Shaping a minibinder against a universal stress protein

The target was a universal stress protein from Burkholderiales, or possibly one domain of it. Its site combined a strand near the C terminus, the loops around it and the face of a neighbouring helix.

Target sequence: MFKHILVPVDGSKTSMLAVSKAAALAKTFGSAVTAVSVIDPYPFTGVGADFVYGQAQYAHAAAAQANAALDAARNAMTEAGVPVSTVVGEGQPVHDGILRAQQSAGADLIVMGSHGRRGLQRLVLGSVTQRVLGAVHVPVLVVRD

Starting binder, 90 residues: QEEEEIVLALYNPKQGLRMEVDPEDNSVIFEDKDGDVKVYDIDELAGLSLEEIADMLSSVFDENMDEEDVEFFAAFIEFILDEIEEEEQQ

Backbone model:
Amino acid sequence: MFKHILVPVDGSKTSMLAVSKAAALAKTFGSAVTAVSVIDPYPFTGVGADFVYGQAQYAHAAAAQANAALDAARNAMTEAGVPVSTVVGEGQPVHDGILRAQQSAGADLIVMGSHGRRGLQRLVLGSVTQRVLGAVHVPVLVVRD
Amino acid sequence: QEEEEIVLALYNPKQGLRMEVDPEDNSVIFEDKDGDVKVYDIDELAGLSLEEIADMLSSVFDENMDEEDVEFFAAFIEFILDEIEEEEQQ
Repeated sequence: MFKHILVPVDGSKTSMLAVSKAAALAKTFGSAVTAVSVIDPYPFTGVGADFVYGQAQYAHAAAAQANAALDAARNAMTEAGVPVSTVVGEGQPVHDGILRAQQSAGADLIVMGSHGRRGLQRLVLGSVTQRVLGAVHVPVLVVRD
Repeated sequence: QEEEEIVLALYNPKQGLRMEVDPEDNSVIFEDKDGDVKVYDIDELAGLSLEEIADMLSSVFDENMDEEDVEFFAAFIEFILDEIEEEEQQ
């Protein structure tokens, strides 16, 4: 049943909640986990000199943030005794990177965090999560605070 | 410290279906593709056999579920019950 779990991470509190729940699932079912941090390689829509400098500063910060998020996920999985791989993915839009990572890892479940509203609209999801749900062919567990 | 209020929602793309667990209300919520909602107490789900879970899911979603989907939801229900027990003991 849950043989291989993909966990998108971006360093947010919500993504780390998803990591925690994926670790618990993997311990219960003996799953392997792949943590993926997806970088948008082309976030700017402009041209010119500001684009060149902005891209270099963005690339450095994005790599540092991705590695920090992946390190945190790896530590959590290792502490839980769960086999883990980490991958830096690229996608424009970001949900495409998640989809490619799911396919490449052969994951049969995605566990991802999402910000959502509480109250009358209990299932209001973030845009990346909604786009993933509209495109994947495997189950998705969404973890919300 | 506020890890106690995590809401878990499972989406199955084959049926476009949602299952949500709210531990504060001790409930499991199913929503079908039409937006119809059915609510069960978590304790009602404890101890159900696979056949009983299959019957429940068929009733909730108004369709027969294949065996693989029943086993998937059953495994997830068991995981949720175990998670709630661990939190209450801490």

All structures and binding changes here were computed by a model, and none was measured.

The binder's first strand paired with the target's strand, with backbone hydrogen bonds joining binder Val7, Ala9 and Tyr11 to target Arg144, Val142 and Val140. From the binder's second helix, Phe72, Ala75, Phe76 and Phe79 covered a hydrophobic patch, while Glu83 and Glu87 formed salt bridges with target Lys21. Each round mutated the baseline, the best binder so far, and mutations were carried forward only when they improved on it.

In round 1, proline 13 to leucine and isoleucine 29 to aspartate left the predicted grip about as tight as before. Leu13 touched target Pro139, where the proline had met target His137 and Val138. Position 29 made no steady contact with the target in either form.

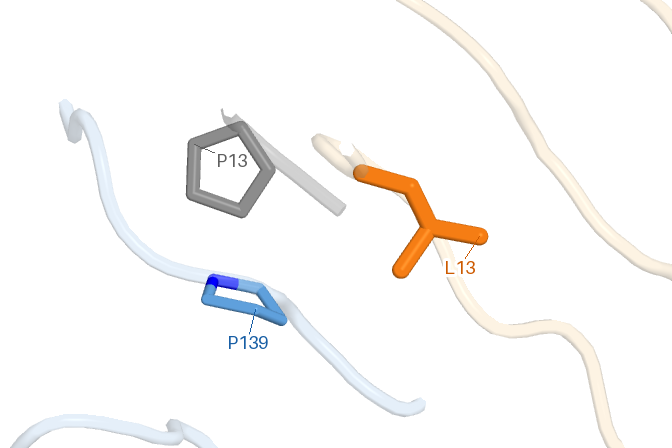
Proline 13 to leucine near target Pro139, with the old binder laid onto the new pose, the old side chain gray, the new orange and the target blue. Each close-up shows one of several predicted models, with close polar atoms joined by dashes; the text follows the consensus of the predictions, so the two can differ.

Bearing leucine 10 to glutamine, phenylalanine 72 to tyrosine and glutamate 87 to arginine, the round 2 binder was predicted to bind far less strongly. The model could not place it reliably. Polar groups had entered hydrophobic contacts with target Leu141 and Phe2, and a positive charge had replaced a partner of target Lys21, so any of the three could have hurt.

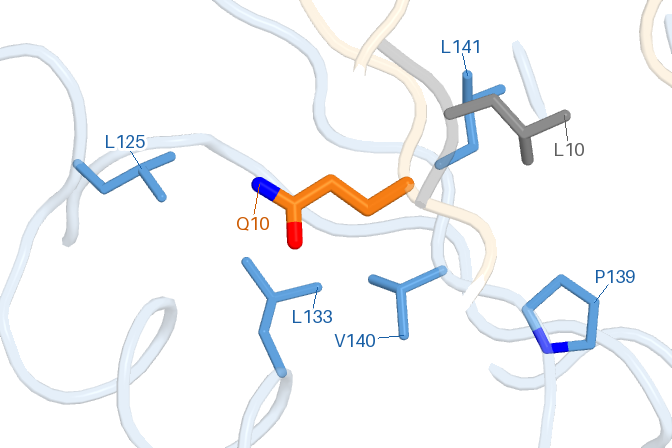
Leucine 10 to glutamine, with target Pro139, Val140 and Leu141.

Round 3, tyrosine 11 to glutamate with glutamate 31 to alanine, was classed as sharply reducing predicted affinity. No dependable pose emerged. Tyr11 had lain against target Leu123, Leu133 and Val142, whereas binder Glu31 had no steady partner, making a charge on that greasy surface the likelier cause.

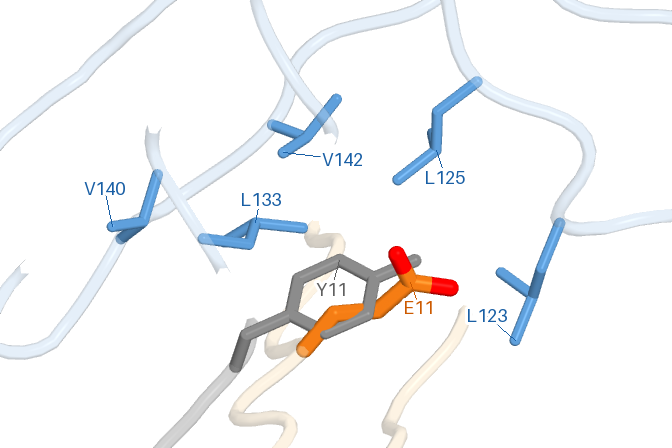
Tyrosine 11 to glutamate, laid onto the earlier pose, with target Leu123, Leu133 and Val142.

Round 4 combined alanine 9 to glutamate, arginine 18 to lysine and phenylalanine 79 to aspartate, giving a weaker binder by the model's reckoning. Its placement was uncertain. Ala9 had bonded through its backbone and Arg18 had only grazed the target, but Phe79 had covered target Ala24, Leu25 and Phe29, probably a poor setting for aspartate.

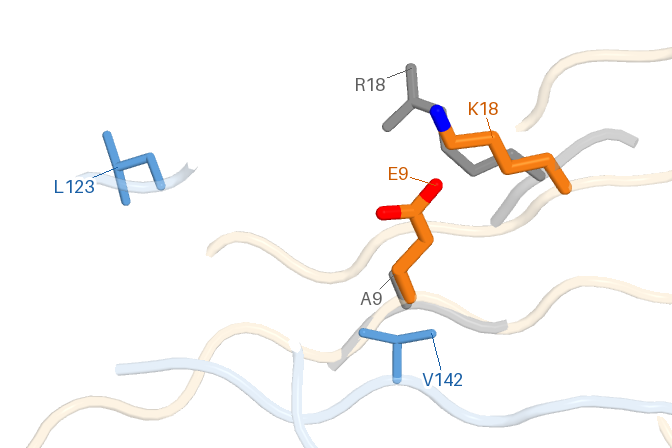
Alanine 9 to glutamate and arginine 18 to lysine, with target Leu123 and Val142.

In round 5, glutamate 5 to alanine, leucine 8 to phenylalanine and glutamate 31 to glutamine showed essentially unchanged predicted binding. Phe8 kept target Lys21 and exchanged target Val143 for Leu141. Position 5 lost its salt bridge and hydrogen bond to target Arg118, which suggested that they were dispensable.

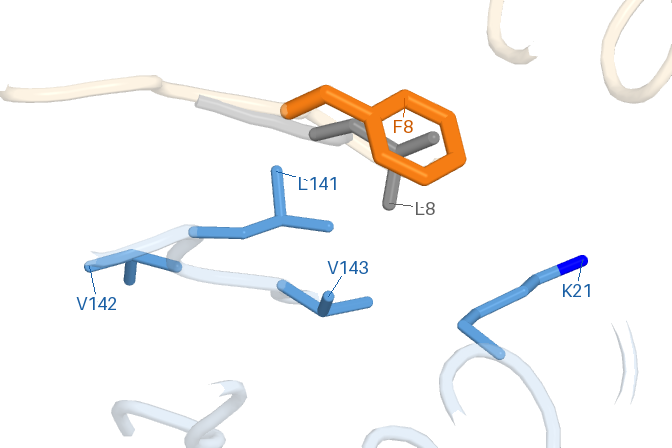
Leucine 8 to phenylalanine, with target Lys21, Leu141 and Val143.

Incorporating isoleucine 6 to valine and valine 7 to glutamate in round 6 boosted predicted affinity, and both entered the baseline. Val6 still rested on target Leu17 and Lys21. Glu7 kept the backbone pairing, added a salt bridge to target Arg144 and hydrogen-bonded to the backbone of target Arg118. An acid between two arginines was a plausible source of the gain, though it was not tested alone.

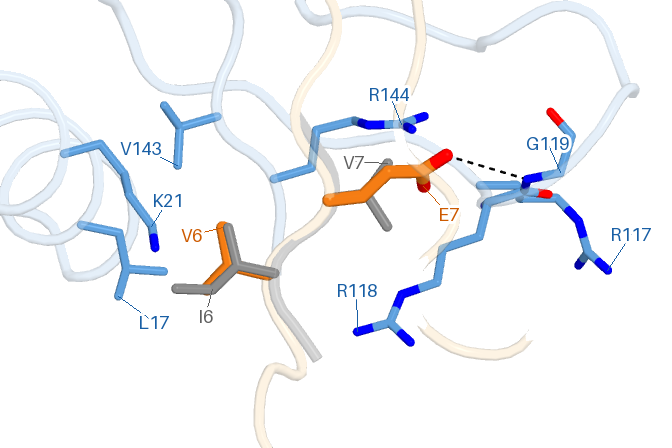
Valine 7 to glutamate and isoleucine 6 to valine, with target Leu17, Lys21, Arg118 and Arg144.

With glutamate 7 to aspartate and tyrosine 11 to tryptophan, round 7 had a looser predicted grip. The shorter acid kept its salt bridge to target Arg144 but no longer reached target Arg118. The larger ring touched target Leu123 instead of Val142. Either change could have mattered.

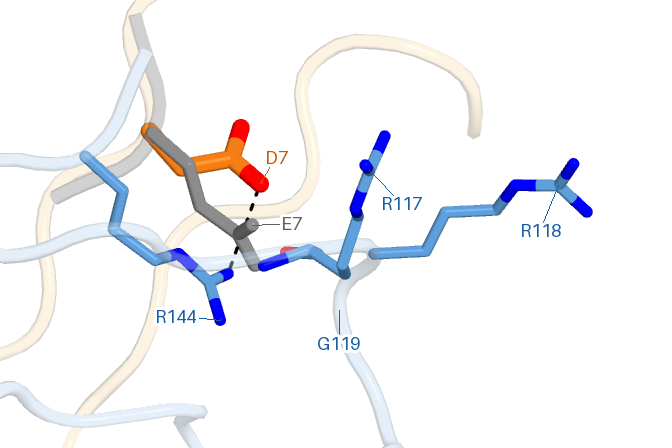
Glutamate 7 to aspartate, with target Arg118 and Arg144.

Bearing glutamate 7 to lysine, alanine 9 to isoleucine and asparagine 12 to serine, the round 8 binder was predicted to bind more strongly and became the baseline. Lys7 gave up the salt bridge and the contacts with target Arg118 but kept its backbone bond, so an acid was not essential there. Ile9 added packing against target Arg144, perhaps outweighing those losses, while binder Ser12 had no steady contact.

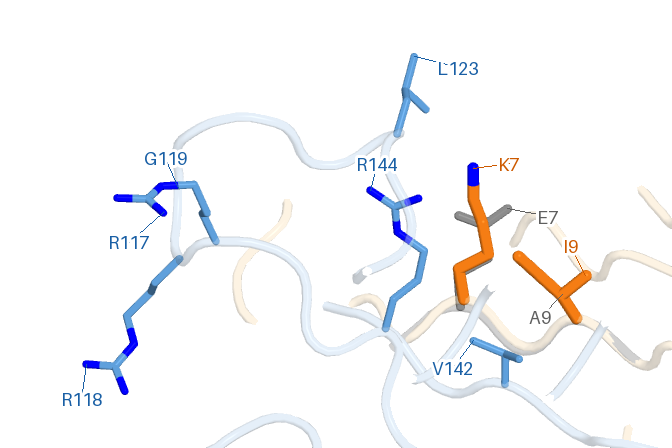
Glutamate 7 to lysine and alanine 9 to isoleucine, with target Arg118, Val142 and Arg144.

Round 9, leucine 8 to proline, leucine 10 to tyrosine and phenylalanine 76 to tyrosine, was modelled as strongly affinity-reducing. There was no trustworthy pose to inspect. Proline lacks a backbone amide hydrogen and may have distorted the pairing strand, while both tyrosines brought hydroxyl groups to positions that had covered target Leu141.

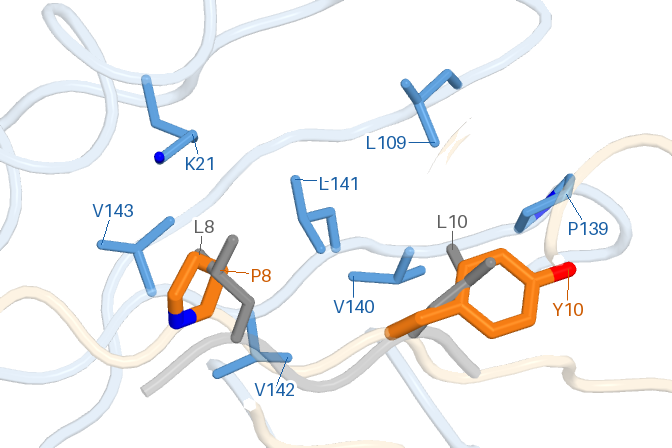
Leucine 8 to proline and leucine 10 to tyrosine, with target Lys21, Leu141 and Val143.

By the model's reckoning, leucine 8 to phenylalanine with proline 13 to arginine made the round 10 binder weaker than the baseline. Phe8 again traded target Val143 for Leu141. Arg13 replaced packing on target His137 and Val138 with a hydrogen bond to the backbone of target Val136. Since Phe8 had been tolerated in round 5, suspicion fell more on the arginine.

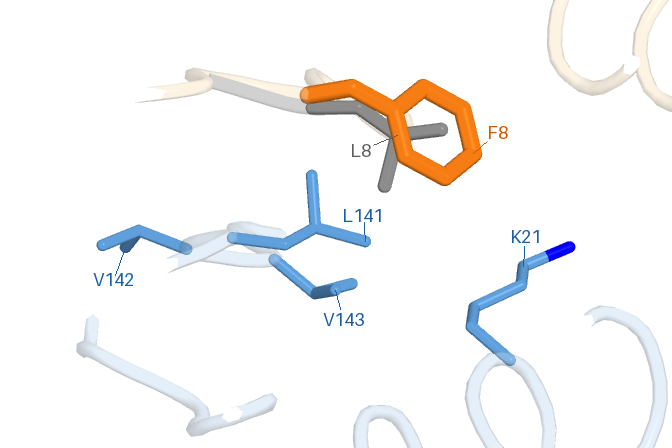
Leucine 8 to phenylalanine, with target Lys21 and Leu141 through Val143.

In round 11, glutamate 2 to proline, lysine 7 to glutamine and glutamate 83 to glutamine showed about the same computed binding. Gln7 added a hydrogen bond to target Arg144, and binder Gln83 held target Lys21 by a hydrogen bond in place of a salt bridge. Binder Pro2 had no steady contact. Neutral polar groups seemed adequate beside these basic residues.

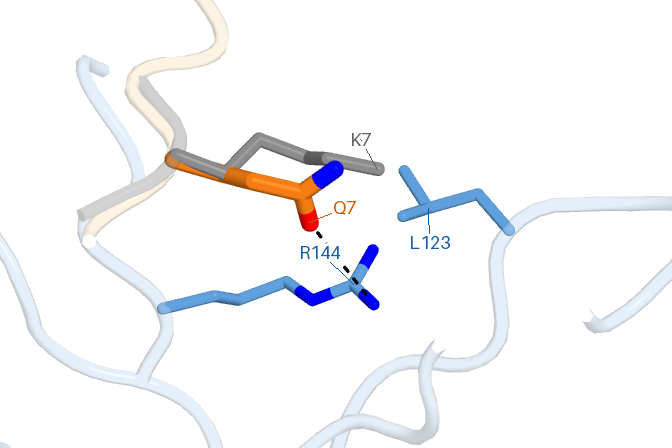
Lysine 7 to glutamine, with target Leu123 and Arg144.

Incorporating glutamate 24 to aspartate and phenylalanine 72 to glutamate in round 12 reduced predicted affinity. The ring had sat on target Phe2 and Pro139, but Glu72 only brushed target Met1 and Phe2. Binder position 24 had hardly touched the target, so a charge facing the nonpolar patch was the likelier problem.

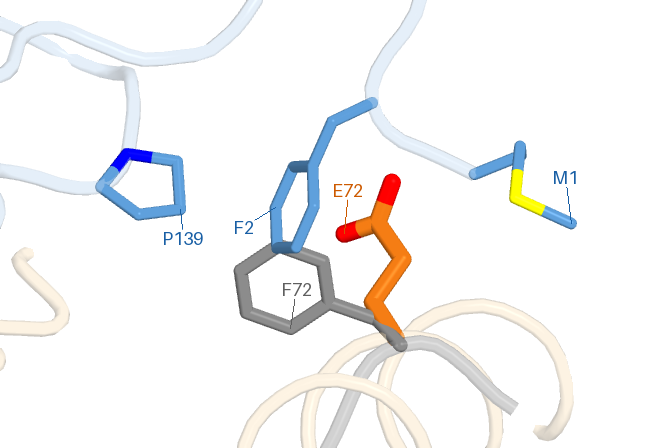
Phenylalanine 72 to glutamate, with target Met1, Phe2 and Pro139.

In round 13, phenylalanine 30 to leucine and phenylalanine 72 to alanine tightened the predicted grip, and both were kept. Ala72 still met target Phe2 and Pro139, suggesting that round 12 had suffered more from charge than from losing the ring. Binder Leu30 made no steady target contact, and binder Pro13 moved from target His137 and Val138 to Leu133. These contacts did not clearly explain the gain.

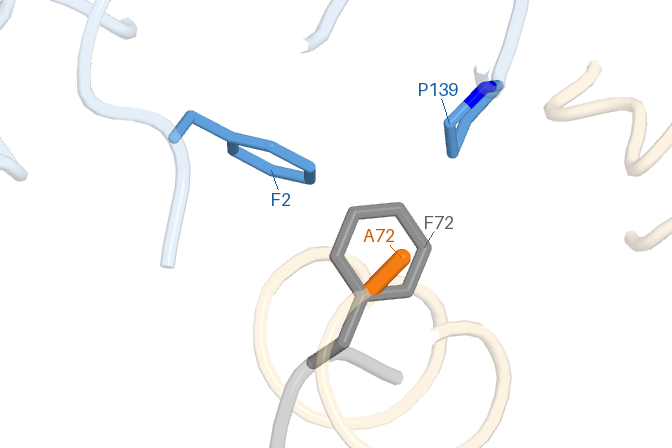
Phenylalanine 72 to alanine, with target Phe2 and Pro139.

Bearing glutamate 3 to leucine and proline 13 to aspartate, the round 14 binder was expected to bind far less strongly. Position 3 had no steady partner before or after. Pro13 had nestled against target Leu133 and Val136, whereas aspartate only skimmed target Val136 and His137. As in round 10, a charge seemed a poor replacement for a compact nonpolar ring.

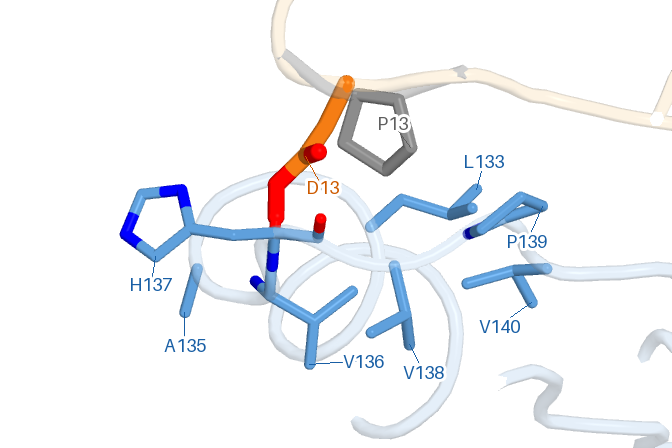
Proline 13 to aspartate, with target Leu133, Val136 and His137.

Round 15, glutamate 71 to alanine with phenylalanine 79 to valine, was classed as a large loss of predicted affinity. Position 71 only grazed target Met1 either way. Val79 retained target Leu25 and Phe29 and exchanged target Ala24 for Thr28, but probably filled that surface less fully than the broad ring had.

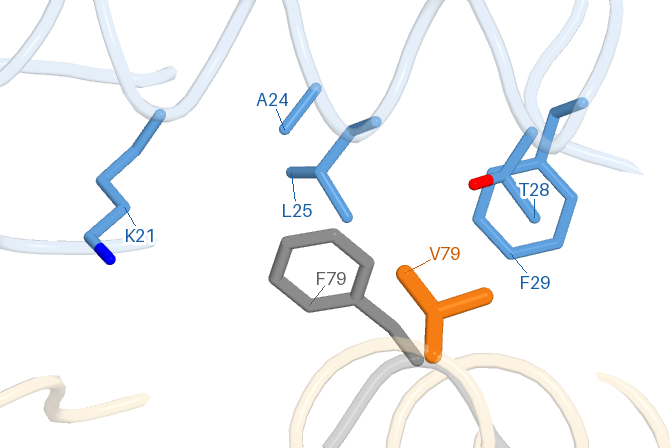
Phenylalanine 79 to valine, with target Ala24, Leu25, Thr28 and Phe29.

Round 16 brought glutamate 3 to phenylalanine, leucine 50 to valine and phenylalanine 76 to leucine, which the model reckoned a stronger binder, so all three joined the baseline. Leu76 reached target Phe2, Leu109 and Pro139, where the ring had touched target Leu141. The other two positions made no steady target contact, so a better fit at 76 was a reasonable but unproven explanation.

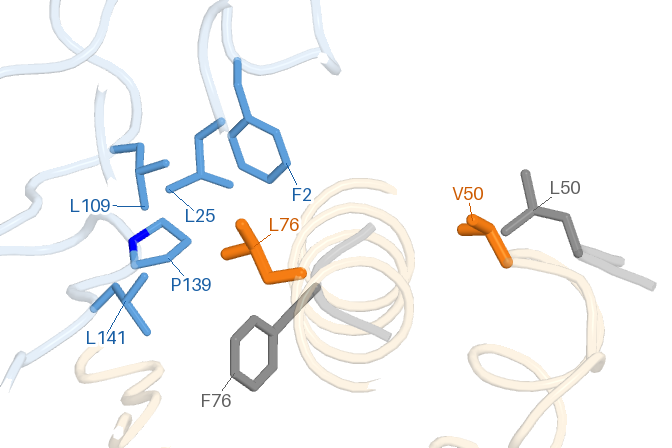
Phenylalanine 76 to leucine and leucine 50 to valine, with target Phe2, Leu109, Pro139 and Leu141.

In round 17, leucine 8 to isoleucine, aspartate 34 to lysine and glutamate 86 to arginine showed little change in modelled binding. Ile8 kept target Leu141 but lost target Lys21 and Val143, and neither new charge found a steady partner. The pose shifted, bringing binder Phe3 onto target Lys21 and Ala24, which may have compensated.

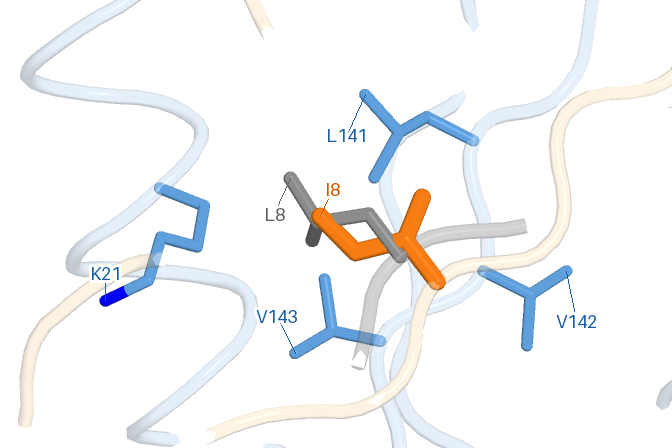
Leucine 8 to isoleucine, with target Lys21, Leu141 and Val143.

Incorporating lysine 7 to valine, leucine 10 to phenylalanine and alanine 75 to isoleucine in round 18 greatly reduced predicted affinity. Val7 preserved the backbone bond, as it had in the starting design. Phe10 met target Pro139 instead of Leu141, and binder Ile75 kept target Phe29 but lost Met1. Extra bulk at 10 or 75 may have disturbed the fit.

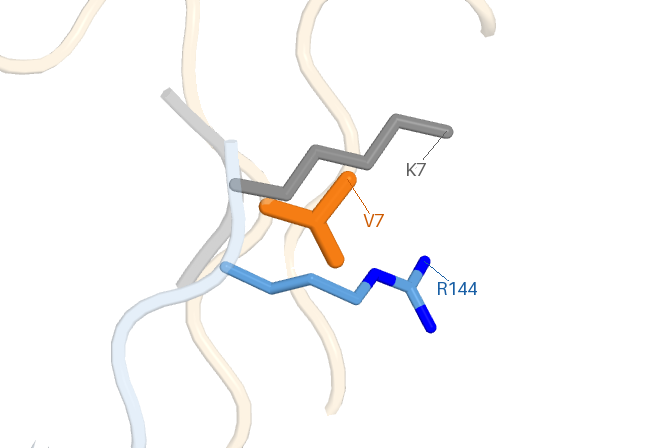
Lysine 7 to valine, with target Arg144.

With lysine 7 to arginine, alanine 72 to valine and alanine 75 to aspartate, round 19 had a far looser predicted grip. Arg7 put its positive charge close to target Arg144, and binder Ile9 lost its packing there. Val72 added a contact with target Met1, while binder Asp75 set a charge against target Met1 and Phe29. Repulsion and a poorly solvated acid were both plausible causes.

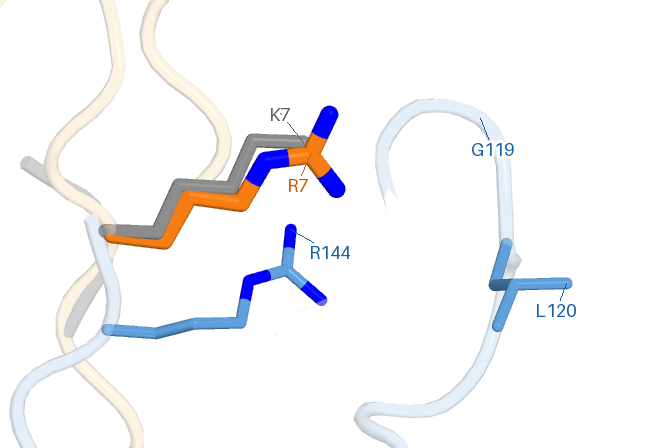
Lysine 7 to arginine, with target Gly119, Leu120 and Arg144.

The best design overall came from round 16, with a confidently modelled interface and far better predicted binding than the start. It carried Val6 from round 6, Lys7, Ile9 and Ser12 from round 8, Leu30 and Ala72 from round 13, and Phe3, Val50 and Leu76 from round 16.

Final sequence: QEFEEVKLILYSPKQGLRMEVDPEDNSVILEDKDGDVKVYDIDELAGLSVEEIADMLSSVFDENMDEEDVEAFAALIEFILDEIEEEEQQ

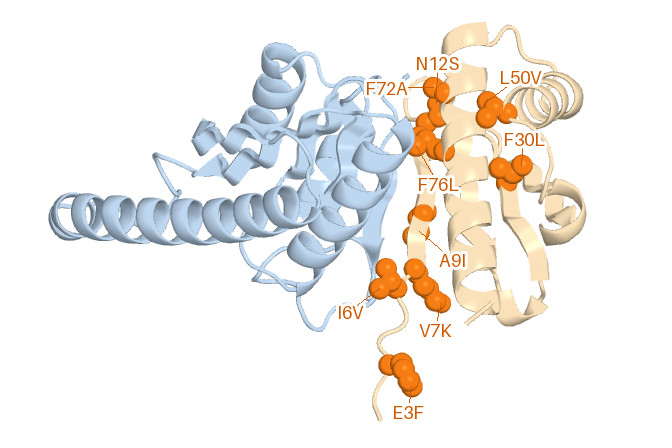
The final complex, with the target pale blue, the binder pale orange and side chains that differ from the start as orange spheres.

The predictions favored a binder strand whose positions 7, 9 and 11 paired through the backbone with target Arg144, Val142 and Val140. Along it they favored a hydrophobic residue at 8, isoleucine at 9, leucine at 10 and tyrosine at 11, followed by a nonpolar residue such as proline at 13. Position 7 accepted glutamate, lysine or glutamine. On the binder's helix, they favored small alanines at 72 and 75, leucine at 76 and a full phenylalanine ring at 79 against the target's hydrophobic patch, with glutamate or glutamine at 83 for target Lys21.

The variants predicted to bind worse pointed to what to avoid: charges at binder positions 11, 13, 72, 75 and 79, proline within the strand, polar or aromatic replacements at 10, a smaller side chain at 79 and possibly arginine at 7. Because mutations always came in groups, each of these preferences remained an inference.